# Fitting a Nanobody to a Hoyosella Transcriptional Regulator

Our target is a transcriptional regulator from Hoyosella with an XRE-family helix-turn-helix domain. The site we are looking at combines helical residues, including Met32, Ala35, His36 and Glu95, with loop residues such as Pro18, Tyr24 and Glu69.

Here is the target sequence: MGTDFADRLRYLIDNVHPPGRGPYSQAEIVRMVRAHGGTIGEANLSQLLSRKRQHPGFETVKHLCDVFEVPLDFFGPEEEFERIKTHLSRLAADEHSSAEDPINARTNDDTDEIAAAAKELSDEDRSIILDLVRRLRTRRRK

And here is the starting nanobody, our first baseline: QVQLQESGGGLVQPGGSLRLSCAASGTNVFRYGAGWYRQAPGKERELVASIFSGGNTNYAESVEGRFTISRDNVKNTLYLQMNSLKPEDTAMYYCRDFISDSWGQGTQVTVSS

A model of the two together, with the target as the first chain:
Amino acid sequence: MGTDFADRLRYLIDNVHPPGRGPYSQAEIVRMVRAHGGTIGEANLSQLLSRKRQHPGFETVKHLCDVFEVPLDFFGPEEEFERIKTHLSRLAADEHSSAEDPINARTNDDTDEIAAAAKELSDEDRSIILDLVRRLRTRRRK
Amino acid sequence: QVQLQESGGGLVQPGGSLRLSCAASGTNVFRYGAGWYRQAPGKERELVASIFSGGNTNYAESVEGRFTISRDNVKNTLYLQMNSLKPEDTAMYYCRDFISDSWGQGTQVTVSS
Repeated sequence: MGTDFADRLRYLIDNVHPPGRGPYSQAEIVRMVRAHGGTIGEANLSQLLSRKRQHPGFETVKHLCDVFEVPLDFFGPEEEFERIKTHLSRLAADEHSSAEDPINARTNDDTDEIAAAAKELSDEDRSIILDLVRRLRTRRRK
Repeated sequence: QVQLQESGGGLVQPGGSLRLSCAASGTNVFRYGAGWYRQAPGKERELVASIFSGGNTNYAESVEGRFTISRDNVKNTLYLQMNSLKPEDTAMYYCRDFISDSWGQGTQVTVSS
């Protein structure tokens, strides 16, 4: 059965927000969805959270994923939900740490290109890339 | 209370480039969602480009491939790089922070020969 849409959306609202403030309001979420080209009202968002509507359309799911910057699989199989949730928990912890992974102190050509591209990313995107790099390094060391 | 101030507008020839900047008072202003809008004389203000927490972007069809939104979260500054400018891009350009719902005062971009 697994975790339903309302619980997953509540998790995003409760846990994916600026560090110096609380969760985004529904008005803020609506503004960001609309800035992504989506269409959602506060009433519709409230109904999804209260389970009065349990089956959002694909576009609504996509734009919520865009706002919170999670893959569509966050609302897919339970296993993918749990994997992404764990990743978001690591991103929150790393945001408090300030220390960057020293991987950029390595070799020059491809590594420098990756590092330069990463400087153009938000802090959150950079953390996602760092987690992927850590996973790949662990796999390759075998 | 967030205050936003645009700069970098001006007069430029067709095909030219400009880079707009929007400086913000406070901290973490553009980090979670912000955009550039424009308003031509006699027209409604329209969204031109937006950027979100993870760096995903959205562009109006009329500017895609020519304009690039970016930000510097350390300097609390939002940018719009505008290349291959056309007379149709002539407008007052505004920055907006989606979290505080704050707007700048605007900077004029005029593209004419």

Each chain is numbered sequentially, without an antibody numbering scheme. Every structure, and every verdict on whether binding rises, falls or holds, is computed rather than measured.

## 1. p.Gly55Leu

The thing to know about p.Gly55Leu, in the binder's CDR2 loop, is that it is predicted to weaken the interaction. Neither design settles into a reliable pose, so contacts cannot tell us why. We keep glycine.

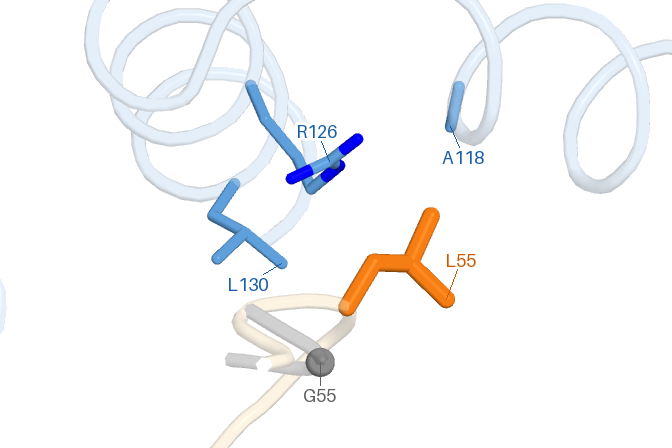
Here is p.Gly55Leu, with the old binder laid onto the new pose, the old residue gray, the new orange, and target Ala118, Arg126 and Leu130 blue. These views use one predicted model apiece and draw its polar contacts as dashes; the discussion ignores those that don't recur across predictions.

## 2. p.Tyr32Leu/p.Phe52Gln/p.Asp101Phe

Grafting p.Tyr32Leu/p.Phe52Gln/p.Asp101Phe onto the baseline loosens its predicted grip. All three CDRs change together and the pose stays uncertain, so we cannot single out a cause. The baseline stands.

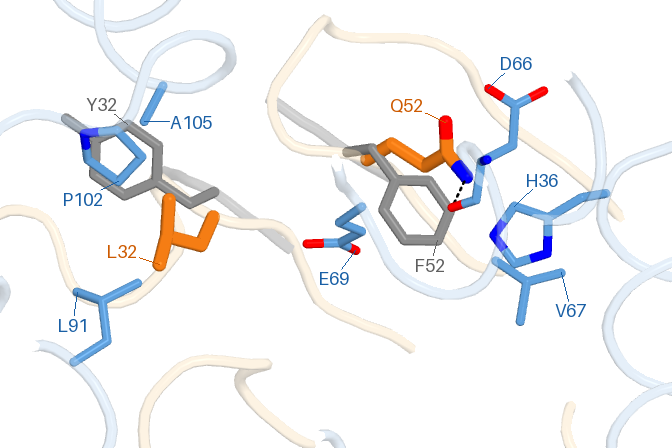
We see p.Tyr32Leu/p.Phe52Gln, the old binder laid onto the new pose, with target His36, Asp66, Val67 and Glu69.

## 3. p.Ser53Phe

Predicted affinity after p.Ser53Phe stands above that of the baseline. A credible pose now emerges, with the new CDR2 ring against target Pro18, Pro19 and Pro102. Aromatic faces pair well with prolines, so phenylalanine plausibly supplies an anchor that the small, polar serine cannot. We carry it forward.

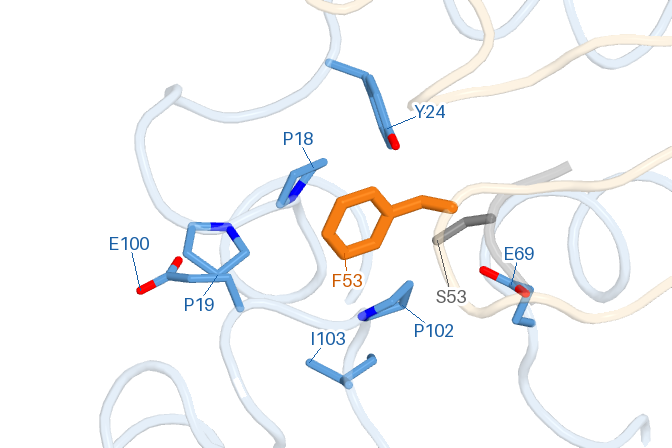
This is p.Ser53Phe with target Pro18, Pro19 and Pro102.

## 4. p.Gly55Phe

The thing to know about p.Gly55Phe is that it greatly weakens the modelled interaction. Binder Gly55 hydrogen-bonds through its backbone to target Glu69; with phenylalanine, the nanobody has no dependable placement. A large hydrophobic group may suit this polar spot poorly. Glycine stays.

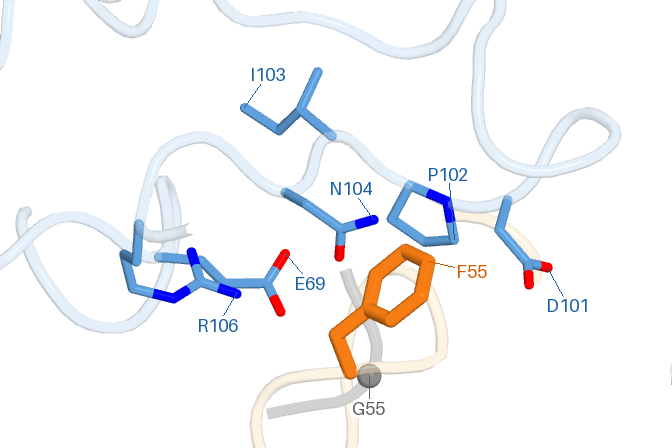
The p.Gly55Phe variant is laid onto the earlier pose, with target Glu69, Pro102 and Ile103.

## 5. p.Ser50Gln/p.Phe52Thr/p.Asn56Glu

Grafting p.Ser50Gln/p.Phe52Thr/p.Asn56Glu onto the baseline sharply loosens its predicted grip. In the baseline's CDR2, Ser50 hydrogen-bonds to target His36, Phe52 lies against target Met32, His36, Asp66, Val67 and Glu69, and the Asn56 backbone bonds to that same glutamate.

The variant loses its defined pose. Removing the ring and bringing a negative charge toward target Glu69 are both reasonable suspects, but we cannot separate the substitutions, and none is kept.

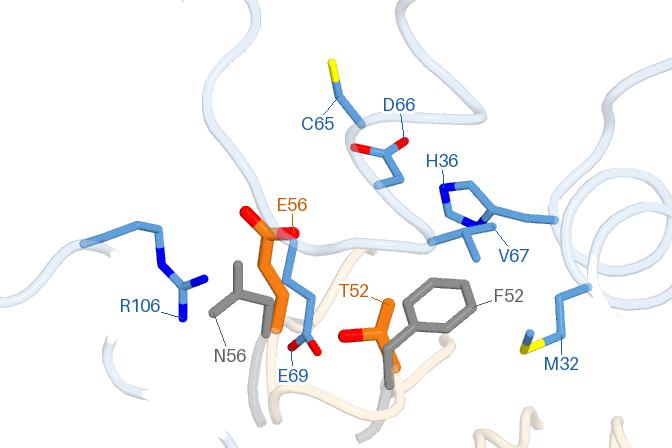
We see p.Phe52Thr/p.Asn56Glu laid onto the earlier pose, with target Met32, His36, Val67 and Glu69.

## 6. p.Phe98Tyr

Computed affinity after p.Phe98Tyr stands below that of the baseline. Either ring at this CDR3 position touches target Met32 and Ala35, although the pose moves. The contacts do not explain what the added hydroxyl costs. We stay with phenylalanine.

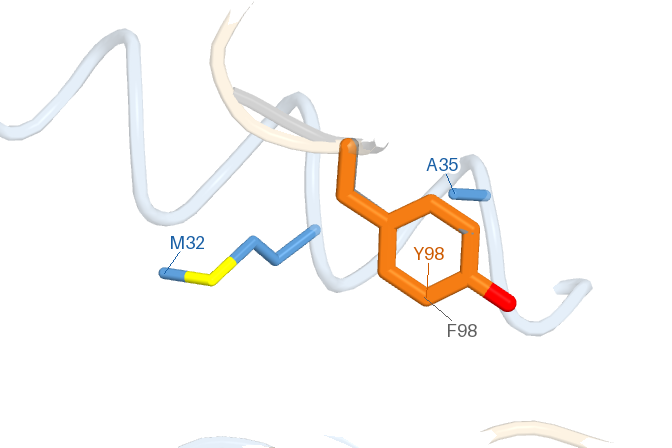
Here is p.Phe98Tyr, the old binder laid onto the new pose, with target Met32 and Ala35.

## 7. p.Gly54Arg

The thing to know about p.Gly54Arg is that it greatly strengthens the predicted interaction. Glycine at this CDR2 position offers only a backbone hydrogen bond to target Glu69. In a shifted pose, arginine preserves that bond, rests against Glu69 and forms a salt bridge with target Glu95. A long, positive side chain appears well matched to this acidic patch, and it joins the baseline.

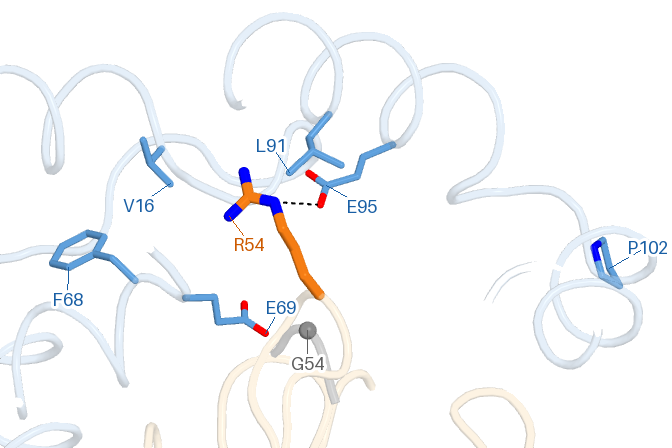
This is p.Gly54Arg with target Glu69, Leu91 and Glu95.

## 8. p.Phe98Tyr

Grafting p.Phe98Tyr onto this new baseline greatly loosens its modelled grip. The ring still meets target Met32 and Ala35, but the binder moves and its Phe52 loses target Asp66. The cost may therefore fall partly elsewhere in the interface. The baseline is unchanged.

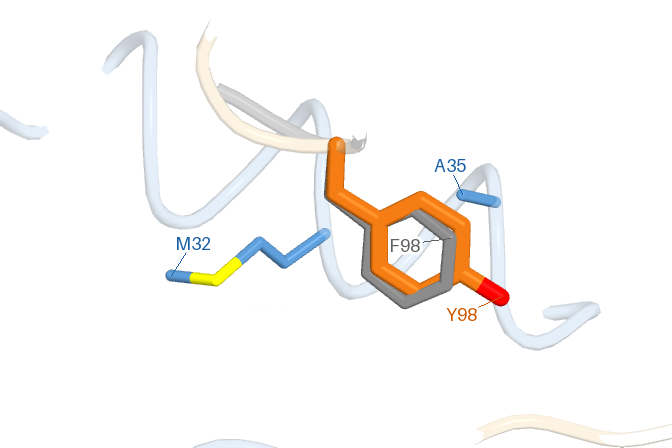
We see p.Phe98Tyr with target Met32 and Ala35.

## 9. p.Phe52Leu/p.Phe53Ser/p.Asn58Tyr

Expected affinity after p.Phe52Leu/p.Phe53Ser/p.Asn58Tyr stands far below that of the baseline. In CDR2, Leu52 keeps most of the ring's neighbors but misses target Asp66. Binder Ser53 gives up target Pro18 and Pro19, only grazing Tyr24 and Glu69. Binder Tyr58 finds no steady partner, whereas asparagine hydrogen-bonds to target His36.

The shifted pose lets binder Arg54 bond to the target's Phe68 backbone, but that seemingly cannot offset the combined losses. We discard all three.

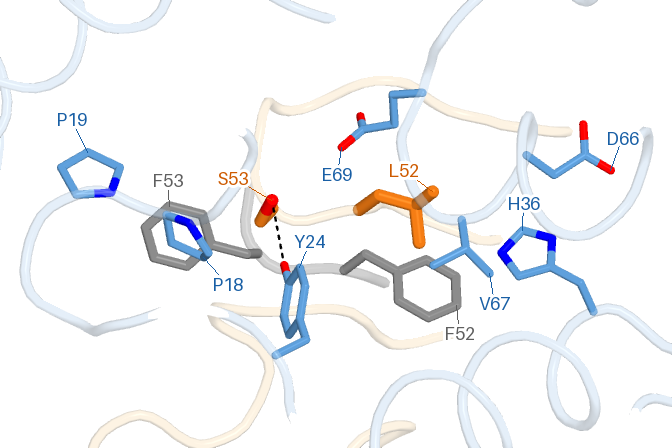
Here is p.Phe52Leu/p.Phe53Ser with target Pro18, Pro19, His36 and Glu69.

## 10. p.Arg31Thr/p.Phe52Leu/p.Asn58Tyr

The thing to know about p.Arg31Thr/p.Phe52Leu/p.Asn58Tyr is that it greatly weakens the computed interaction. Binder position 31, in CDR1, has no stable contact either way. Binder Leu52 trades target Asp66 and Glu69 for Met32, while Tyr58 touches target His36 and Gly37 without asparagine's hydrogen bond.

As the pose changes, binder Tyr37 and Arg96 lose their hold on target Ala35. The two CDR2 substitutions shared with the previous trial look suspect, though neither is isolated. Nothing carries forward.

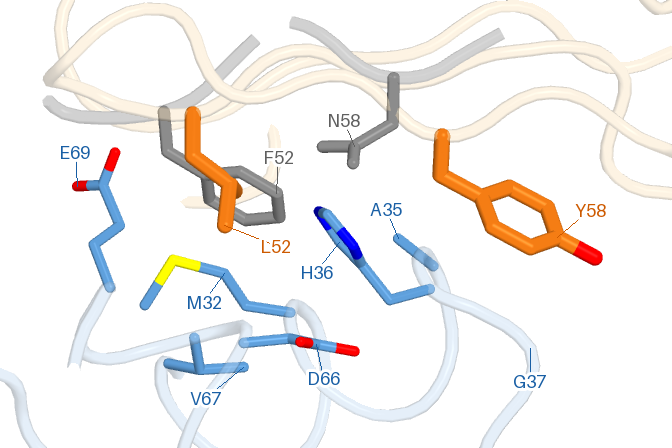
This is p.Phe52Leu/p.Asn58Tyr with target Met32, His36, Gly37 and Val67.

## 11. p.Asn56Ser

Grafting p.Asn56Ser onto the baseline leaves its predicted grip about the same. Serine retains the backbone bond to target Glu69 and adds another hydrogen bond to it. That may gain little because polar groups must give up water to pair. The baseline keeps asparagine.

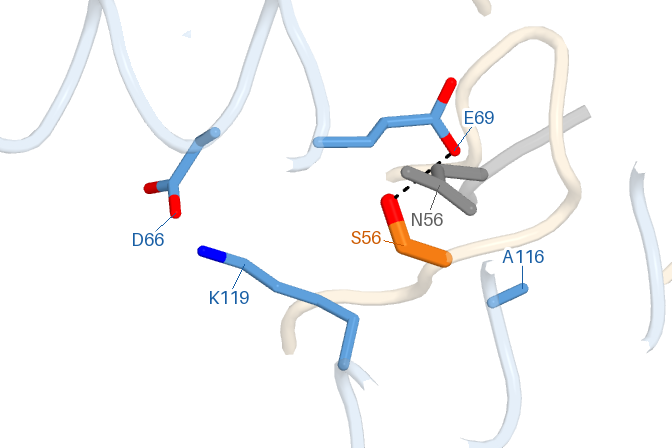
We see p.Asn56Ser with target Asp66 and Glu69.

## 12. p.Tyr32Gln/p.Phe53Lys/p.Asn58Lys

Modelled affinity after p.Tyr32Gln/p.Phe53Lys/p.Asn58Lys stands far below that of the baseline. Beforehand, binder Tyr32 lies against target Pro18, Arg21 and Tyr24, binder Phe53 covers target Pro18 and Pro19, and binder Asn58 bonds to target His36. Afterward, no trustworthy pose remains. Stripping both rings from the proline loop may contribute, but so may the change at 58. We reject the set.

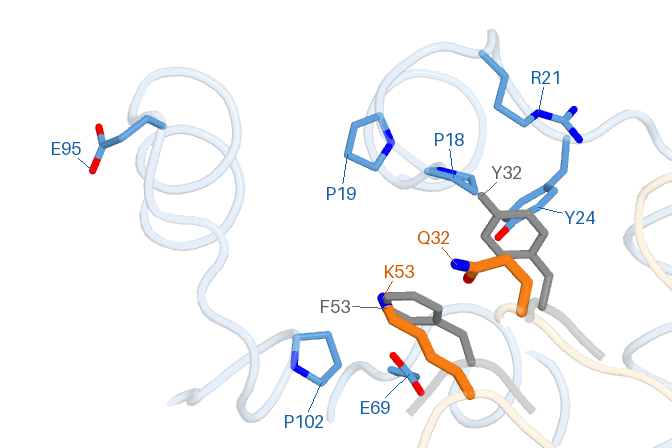
Here is p.Phe53Lys/p.Tyr32Gln with target Pro18, Pro19, Arg21 and Tyr24.

## 13. p.Tyr32Asp/p.Asn56Ser/p.Phe98Tyr

The thing to know about p.Tyr32Asp/p.Asn56Ser/p.Phe98Tyr is that it strengthens the predicted interaction. Binder Asp32 exchanges tyrosine's broader contact for a hydrogen bond to target Tyr24. Binder Ser56 adds its bond to target Glu69, and Tyr98 stays against target Met32 and Ala35. The pose adjusts, bringing binder Arg31 against target Pro18 and the like-charged Arg21, while binder Asn58 loses its hydrogen bond to target His36.

On their own, the serine is neutral and the tyrosine harmful. That points toward the aspartate or a joint effect, but aspartate is never tested alone. All three enter the baseline.

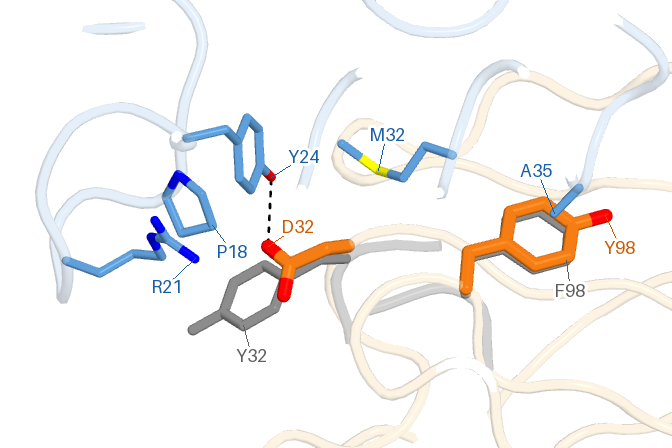
This is p.Tyr32Asp/p.Phe98Tyr with target Arg21, Tyr24, Met32 and Ala35.

## 14. p.Tyr98Leu

Grafting p.Tyr98Leu onto the baseline greatly loosens its expected grip. Leucine still reaches target Met32 and Ala35, and adds a backbone bond to target Arg31. In the altered pose, binder Asp32 even gains a salt bridge to target Arg21, but framework Tyr37 loses its bond to the target's Ala35 backbone. These mixed changes do not clearly explain the drop; perhaps a ring seats the binder better. Tyrosine stays.

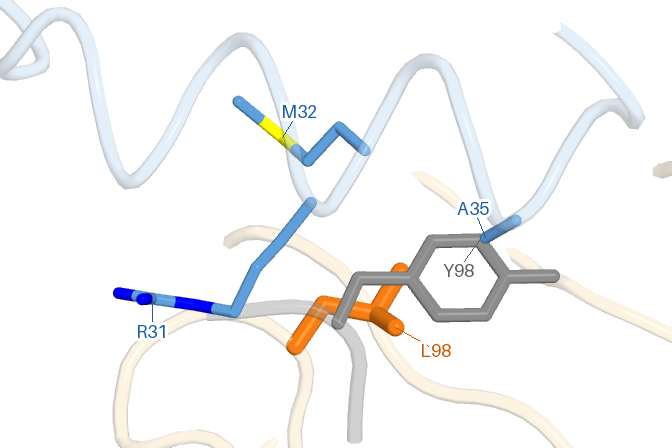
We see p.Tyr98Leu with target Arg31, Met32 and Ala35.

## 15. p.Gly55His

Predicted affinity after p.Gly55His stands about level with that of the baseline. Histidine keeps the backbone bond to target Glu69 and gains a hydrogen bond to target Asp112, without evident benefit. This position may tolerate a polar side chain better than leucine or phenylalanine, although those trials use different baselines. We retain glycine.

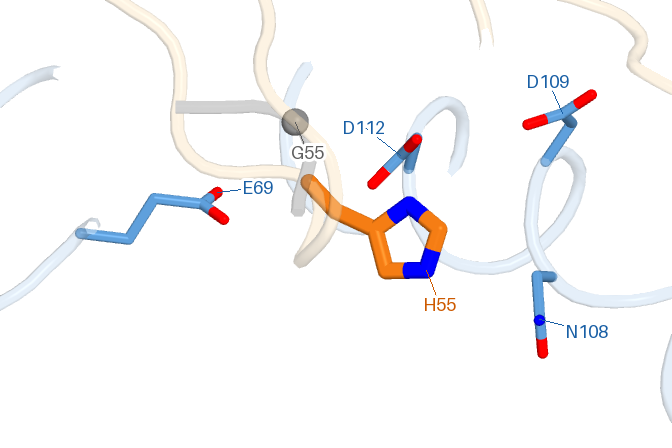
Here is p.Gly55His with target Glu69 and Asp112.

## What this target wants

The best design comes from trial 13 and is predicted to bind far better than the start, with a confidently modelled interface. It carries p.Tyr32Asp/p.Ser53Phe/p.Gly54Arg/p.Asn56Ser/p.Phe98Tyr.

Here is its sequence: QVQLQESGGGLVQPGGSLRLSCAASGTNVFRDGAGWYRQAPGKERELVASIFFRGSTNYAESVEGRFTISRDNVKNTLYLQMNSLKPEDTAMYYCRDYISDSWGQGTQVTVSS

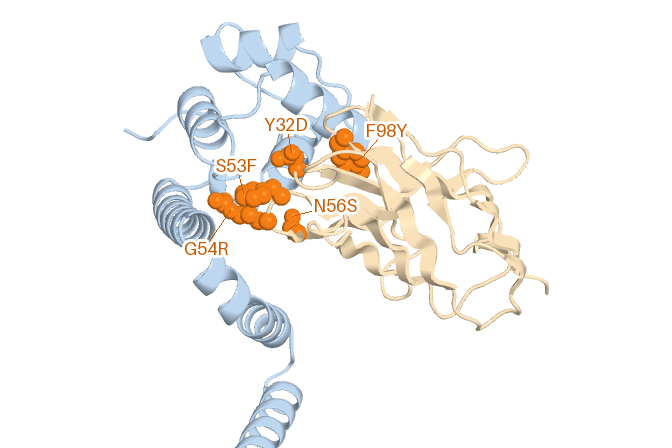
The whole final complex shows the target in pale blue, the binder in pale orange, and side chains that differ from the start as orange spheres.

The predictions favor an interface built around CDR2, whose backbone from 53 through 56 hydrogen-bonds to target Glu69. The clearest gains come from an aromatic ring at binder 53, beside target Pro18, and arginine at 54, reaching target Glu95. Binder 56 accepts asparagine or serine. At binder 98, the predictions favor a ring over target Met32 and Ala35, with phenylalanine preferred when only that position changes.

With less certainty, because the evidence comes from combined substitutions, they favor the binder's Ser50, Phe52 and Asn58 around target His36, and its Asp32 facing target Tyr24. They argue against large hydrophobic side chains at binder 55, and against giving up the rings at 52, 53 and 98.